The target is a MEKHLA domain protein from Pseudomonadota, and the sequence shown may be only one domain of it. Its binding site combines two helical patches with a strand and neighbouring loops, and our binder is a 65-residue minibinder.

Target sequence: MLKMPMPSEANDFYRDHIALLVDSYENLLQRRFTENTDADTLGQKLFTAEFALLSHNTDPDPLFNYANQKAMDLFELSWDELIGMPSRLSVEPENHQARERLMAKVTATGFVENYTGIRVSKTGRRFRIDNAVIWNLYGRQGEYQGQAAYFSDWVYL

Starting binder: VKNFAKMSLVAQHAYFREAYEEGKNFEELMAPYRPYETEEELRLLRMMFRPFLKVRRLYDARDGR

The predicted pose of the binder on its target:
């Protein structure tokens, strides 16, 4: 089974995927994702940033396909554990229906901001994310590529 | 399957792209599927077409298309 390696200089920190995340955000929300416009350093800066950034693919049960270091730390998952994991597993079962409604809302409107929700780490540690942004990913021809999430605020429960 | 709302998001957006490139609006692109969709499904699909269209137009403008 082909395994995606962790973001590093060897893969340019997945530069093209980062461009997908950032361009989709900026096109949908009509504001800059970051003050940094240097494409050569952006991937490393987002991977090592103090906020969480994640995305999942287009599968019917979507699978994580990117996470930065902060996201991995919060969910207590290594890159190899997180990539390919169904994103629904970051939410406790009693909240799965609410997650499905959120995803459907994001799909229909393009993005949701100021989102508050409960997530759960690998060890069962619960935390509430605040002021999160979730948005659709579109390639340059408008092809649907999944969804991404960003948040910089959380409270352990 | 004729029910557009049950197609994958990837397939739905591939059709949105094709329709956009042919100059079709939402009513025109959905005409073949309309007998198979509920009014609620059509309302949600119309909502979903809007962000696709916004993003595609922005890319077209930046790429000179």
């Amino acid at each position: 089974m082909l395994k995606m390696p962790m973001p590093s200089e060897a893969n340019d920190f997945y530069r093209d995927h980062i461009a997908l995340l950032v361009d989709s955000y900026e096109n949908l929300l009509q504001r800059r994702f970051t003050e940094n416009t240097d494409a050569d350093t952006l991937g490393q800066k987002l991977f090592t940033a103090e906020f969480a950034l994640l995305s999942h693919n287009t599968d019917p049960d979507p699978l994580f396909n990117y996470a930065n270091q902060k996201a991995m730390d919060l969910f207590e998952l290594s890159w190899d554990e997180l990539i390919g994991m169904p994103s629904r597993l970051s939410v406790e079962p009693e909240n799965h229906q609410a997650r499905e409604r959120l995803m459907a809302k994001v799909t229909a409107t393009g993005f949701v901001e100021n989102y508050t929700g409960i997530r759960v780490s690998k060890t069962g540690r619960r935390f509430r994310i605040d002021n999160a942004v979730i948005w659709n990913l579109y390639g340059r021809q408008g092809e649907y590529q999944g969804q991404a999430a960003y948040f910089s605020d959380w409270v352990y429960l | 399957v004729k029910n557009f709302a049950k197609m994958s998001l990837v397939a739905q957006h591939a059709y949105f792209r094709e329709a956009y490139e042919e100059g079709k609006n939402f009513e025109e692109l959905m005409a073949p599927y309309r007998p198979y969709e509920t009014e609620e499904e059509l309302r949600l699909l119309r909502m979903m077409f809007r962000p696709f269209l916004k993003v595609r137009r922005l890319y077209d403008a930046r790429d000179g298309r």

The helical patches lie around target Asp23 to Leu28 and Thr107 to Thr109, while a strand and loop present Tyr138 to Tyr144. The binder meets them with its first and third helices and its tail. All structures and binding effects here are computed predictions, not experimental findings. Each variant carries one substitution and is compared with the baseline, the best design so far.

We begin with V10P. Binder Val10, in the first helix, rests against target Thr58. Predicted affinity decreases sharply, and no reliable bound arrangement emerges. Proline lacks a backbone amide hydrogen and probably distorts the helix.

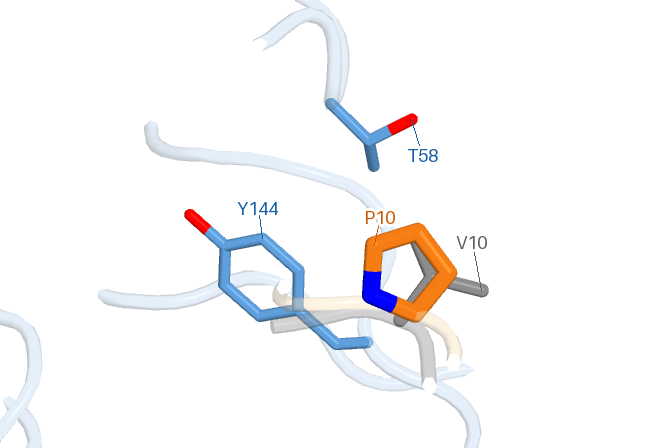
V10P overlaid on the baseline pose near Thr58 and Tyr144, with the old side chain gray, the new one orange and target residues blue. Only one of the repeated predictions is pictured each time, with dashes for its possible hydrogen bonds; a bond that most other predictions lack is treated as absent in the text.

R65E changes the binder's terminal arginine, which hydrogen-bonds to the backbone of target Arg140. With glutamate there, the model expects much weaker binding and cannot place the binder with confidence. Glutamate cannot donate that hydrogen bond, a plausible cause.

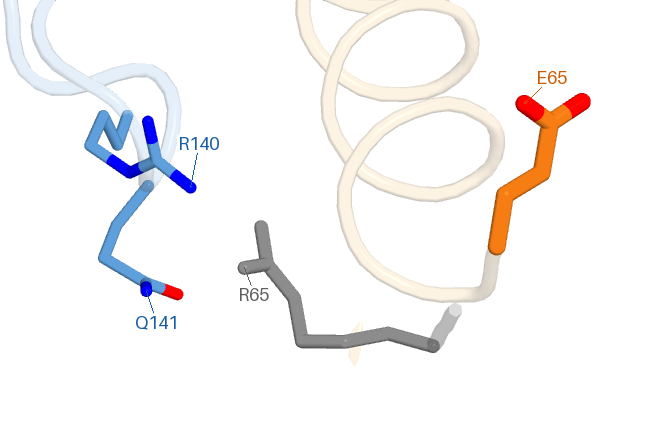
R65E overlaid on the baseline pose beside target Arg140 and Gln141.

V10F returns to the valine against target Thr58. When it is introduced, predicted binding is greatly weakened, leaving the complex poorly defined. The ring may be too bulky for a space that suits valine.

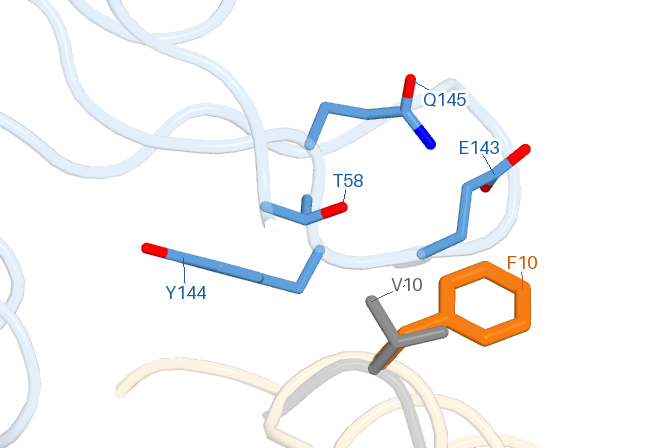
V10F overlaid on the baseline pose near target Thr58, Glu143 and Tyr144.

R56F replaces a third-helix arginine that lies against target Gln141 and hydrogen-bonds to its side chain and backbone. For predicted binding, this is very harmful. No dependable pose remains to inspect, but phenylalanine cannot supply those hydrogen bonds.

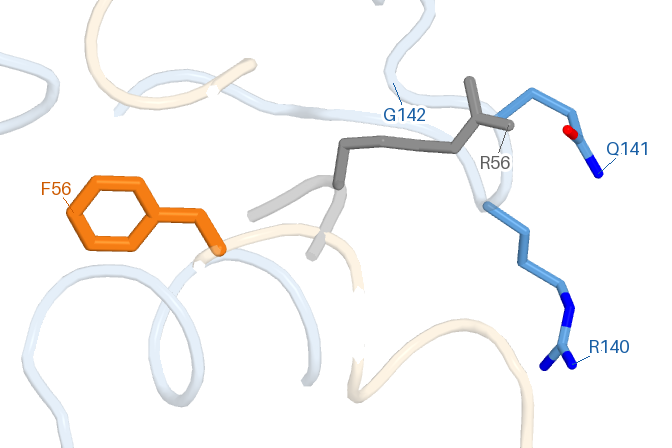
R56F overlaid on the baseline pose beside target Arg140, Gln141 and Gly142.

M48W alters binder Met48, which touches target Thr107 from the third helix. Computed affinity falls steeply, and the binder's placement becomes uncertain. A rigid indole may not fit where flexible methionine does.

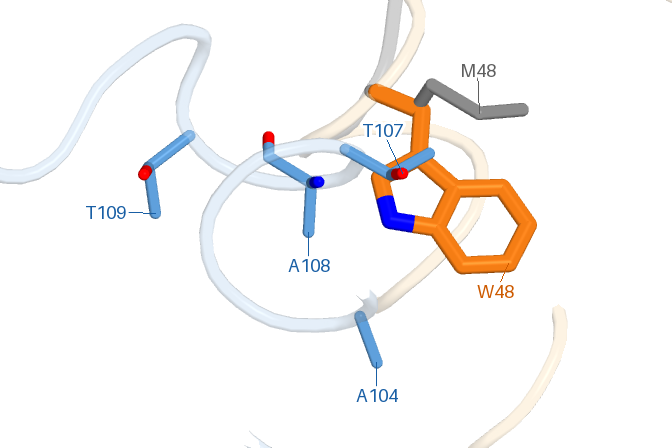
M48W overlaid on the baseline pose near target Thr107, Ala108 and Thr109.

L9N concerns a first-helix leucine that contacts target Thr107 and Tyr144. With this substitution, binding is expected to stay about the same, and the baseline is unchanged. Asn9 still touches Tyr144 and now hydrogen-bonds to Thr107, so a polar contact apparently compensates for lost nonpolar packing.

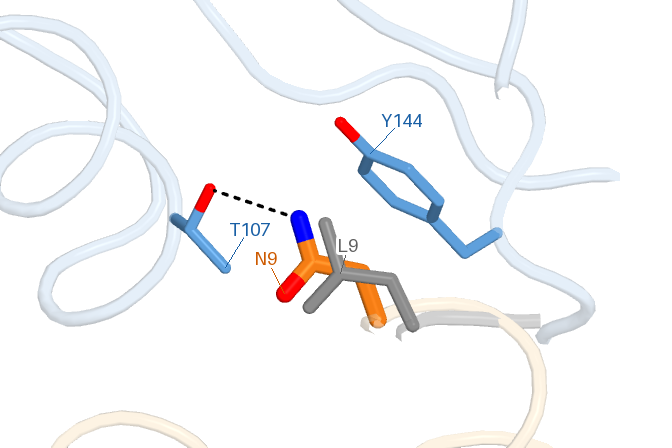
L9N with target Thr107 and Tyr144.

L9A shortens the same leucine between target Thr107 and Tyr144. Predicted binding is weakened. Ala9 keeps Tyr144 but loses Thr107, while binder Met48 gains contact with target Ala108. Together with the asparagine variant, this suggests that position 9 should reach Thr107, by either packing or hydrogen bonding.

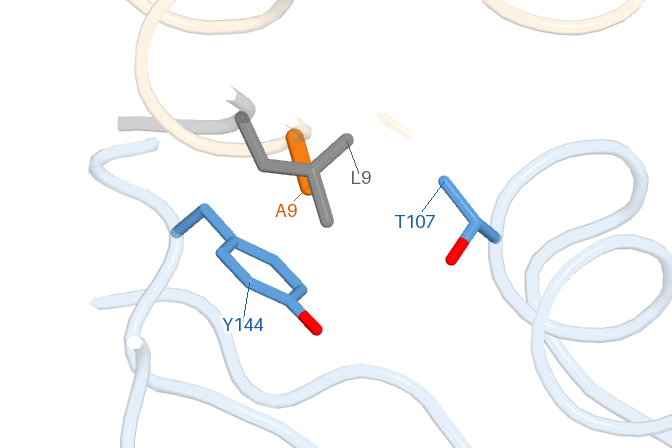
L9A with target Thr107 and Tyr144.

Y15K changes a first-helix tyrosine that has no lasting contact with the target. For predicted binding, the substitution is beneficial, and this variant becomes the baseline. Lys15 makes no lasting contact either, so the contacts do not explain the gain. An indirect effect on the binder's fold or charge is possible.

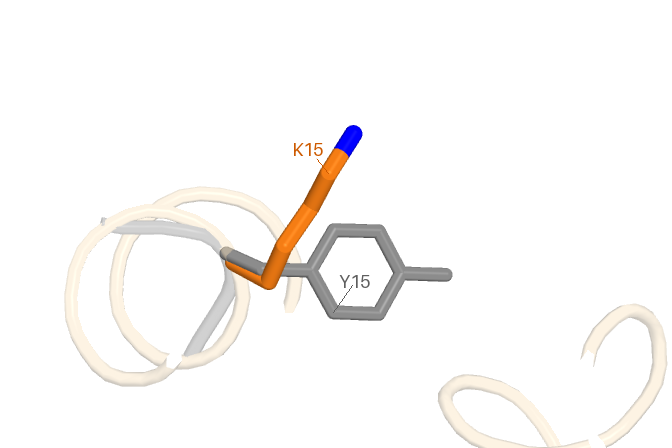
Y15K, with no target residue close enough to draw.

P51T replaces a third-helix proline lying against target Thr109 and Gly110. Modelled affinity is maintained, and the substitution is not carried forward. Thr51 hydrogen-bonds to the backbone of Ala108 and Thr109 and touches Thr109 and Tyr138. However, the Gly110 contact goes, as does that between binder Met48 and target Thr107, so gains and losses may cancel.

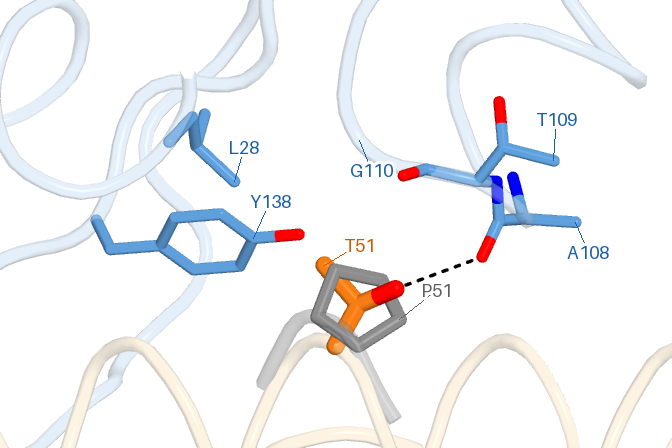
P51T among target Ala108, Thr109, Gly110 and Tyr138.

R17I alters a first-helix arginine that runs along target Gln141, Gly142 and Glu143 and hydrogen-bonds to the Gln141 backbone. With isoleucine there, binding is predicted to improve, and the new baseline carries both Y15K and R17I. Ile17 covers the same residues without the hydrogen bond, and binder Met48 loses contact with target Thr107. Perhaps a compact nonpolar side chain covers this loop at less cost than a flexible, charged one.

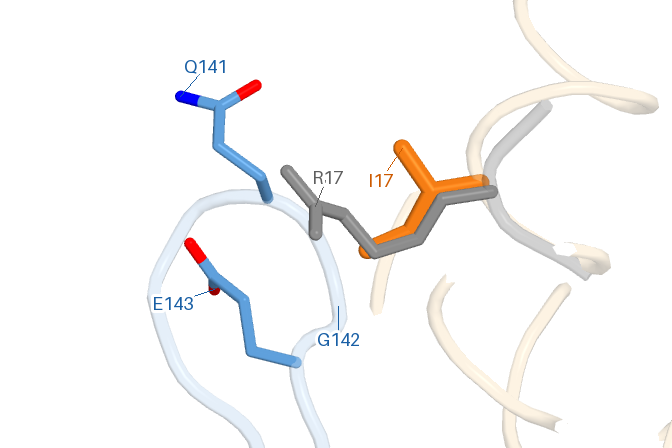
R17I against target Gln141, Gly142 and Glu143.

Y59H changes a third-helix tyrosine that contacts target Asp23, Gly139 and Arg140 and hydrogen-bonds to the Tyr138 backbone. Predicted binding is severely weakened, with no convincing complex. Histidine is shorter and probably cannot bridge the target's helix and loop as tyrosine does.

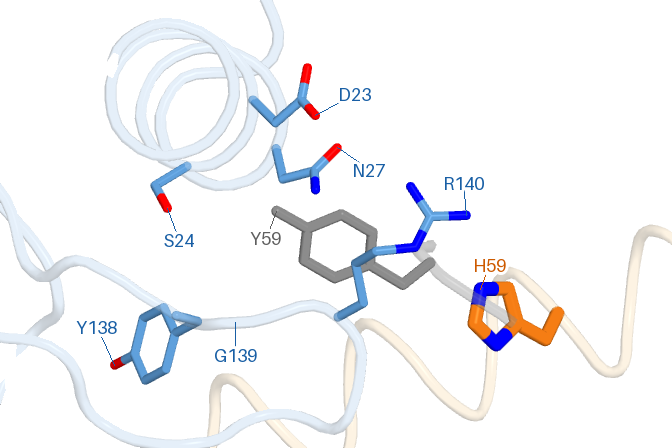
Y59H overlaid on the baseline pose near target Asp23, Tyr138, Gly139 and Arg140.

R56M revisits the arginine hydrogen-bonded to target Gln141. The model rates this substitution as harmful to binding. Met56 touches Gln141 and Gly142, and binder Met48 regains target Thr107. But the hydrogen bonds to Gln141 disappear, along with the one from binder Arg65 to target Arg140. As with phenylalanine, nonpolar contact seems a poor replacement for these polar links.

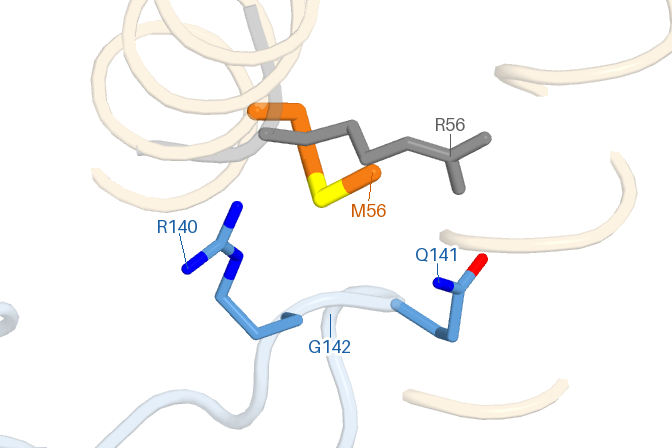
R56M beside target Arg140, Gln141 and Gly142.

Y59A removes the ring that spans target Asp23 and the stretch from Tyr138 to Arg140. Predicted affinity decreases greatly, and no clear binding pose is found. Like the histidine variant, this suggests a need for tyrosine's full reach, though neither separates the role of the ring from that of the hydroxyl.

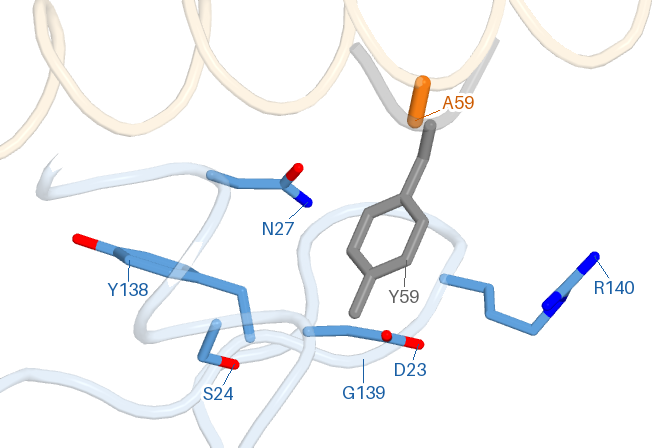
Y59A overlaid on the baseline pose near target Asp23, Tyr138, Gly139 and Arg140.

L58A trims a third-helix leucine resting on target Asn27. With alanine there, binding is expected to stay about the same, and the baseline keeps its leucine. Ala58 still touches Asn27, so the rest of the leucine side chain appears to add little.

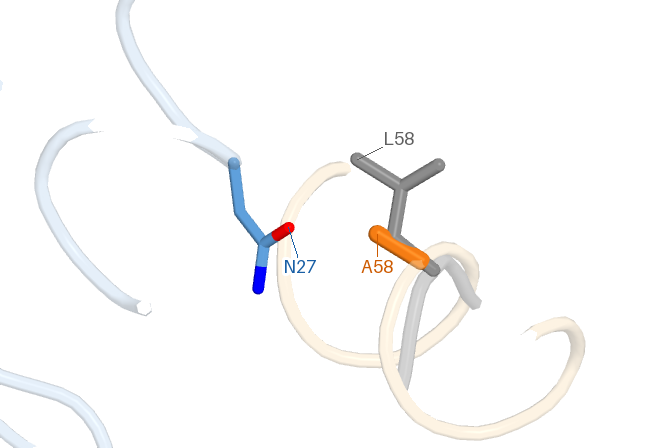
L58A beside target Asn27.

L58T puts threonine in place of that leucine on target Asn27. Predicted binding is much weakened, and the model settles on no trustworthy arrangement. Since alanine is tolerated, lost bulk is an unlikely cause. Threonine is polar and branches next to the backbone, which may suit the helix less well than leucine or alanine.

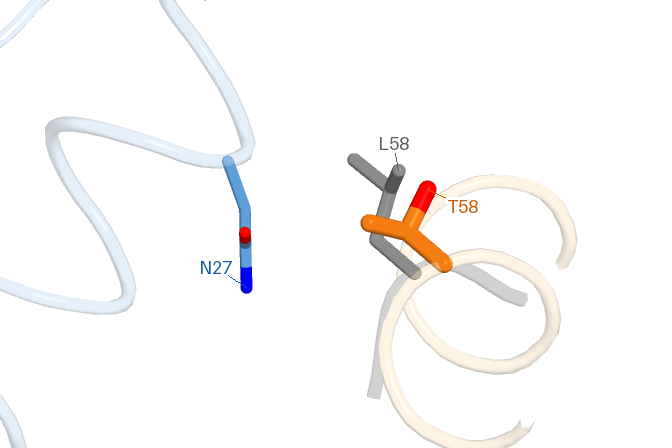
L58T overlaid on the baseline pose beside target Asn27.

P51F returns to the proline against target Thr109 and Gly110. For computed binding, it is strongly harmful. Phe51 touches Leu28 and Thr109 but not Gly110, and binder Val55 loses target Asn27. The large ring may push the helix out of place, whereas the smaller threonine fits.

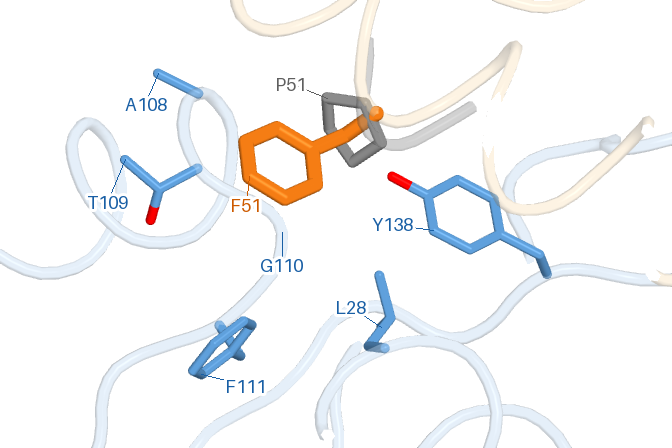
P51F among target Leu28, Thr109, Gly110 and Tyr138.

D63L replaces an aspartate late in the third helix that forms a salt bridge with target Arg140. Predicted affinity is maintained, and the baseline stands. Leu63 lies against Arg140 instead, and binder Arg56 loses its hydrogen bond to the target Gln141 side chain. Packing may offset these losses, so the salt bridge seems replaceable.

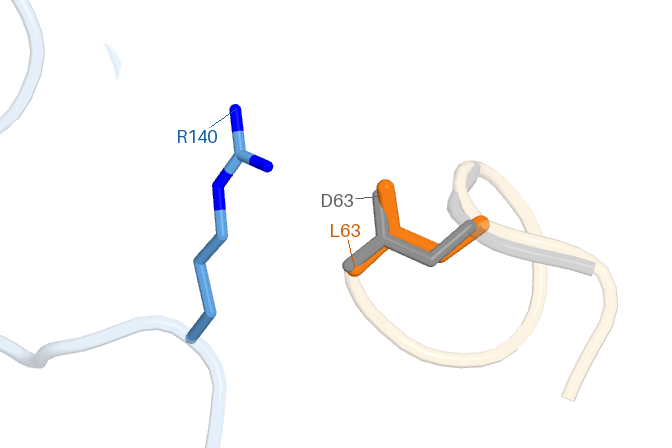
D63L beside target Arg140.

The best design overall carries Y15K and R17I, and is predicted to bind far better than the start, with a confidently modelled interface.

Final binder: VKNFAKMSLVAQHAKFIEAYEEGKNFEELMAPYRPYETEEELRLLRMMFRPFLKVRRLYDARDGR

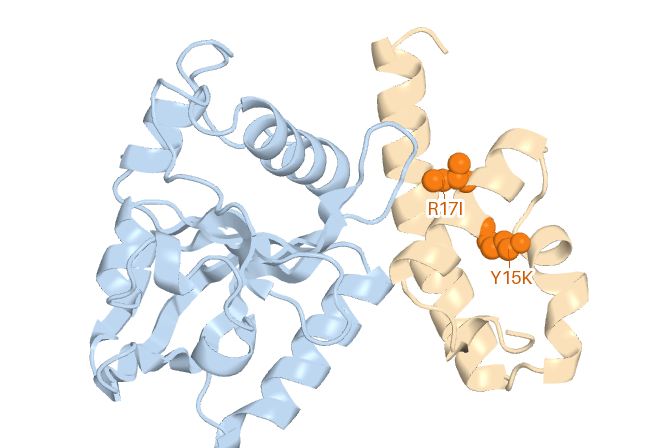
The whole final complex, with the target pale blue, the binder pale orange and the side chains that differ from the start as orange spheres.

What, then, does this target want? The predictions favor a binder that holds the target's Tyr138 to Tyr144 stretch with both polar and nonpolar groups. Binder Tyr59 reaches the Tyr138 backbone, Arg56 hydrogen-bonds to Gln141, and Arg65 to the Arg140 backbone. Along the same loop, isoleucine is preferred to arginine at binder position 17. Lysine is preferred to tyrosine at position 15, away from the interface. Binder His13, Phe52, Lys54 and Val55 also contact the target, and Arg62 forms a salt bridge with target Asp23 in the final model, but none is tested by substitution.

Elsewhere on the binder, the predictions favor a good fit: valine at 10, methionine at 48, a small proline or threonine at 51, and helix-friendly leucine or alanine at 58. Position 9 accepts leucine or asparagine, both reaching target Thr107, and position 63 accepts aspartate or leucine. They argue against large aromatic rings at 10, 48 and 51, proline at 10, alanine at 9, threonine at 58, nonpolar replacements at 56, shorter side chains at 59, and glutamate at 65.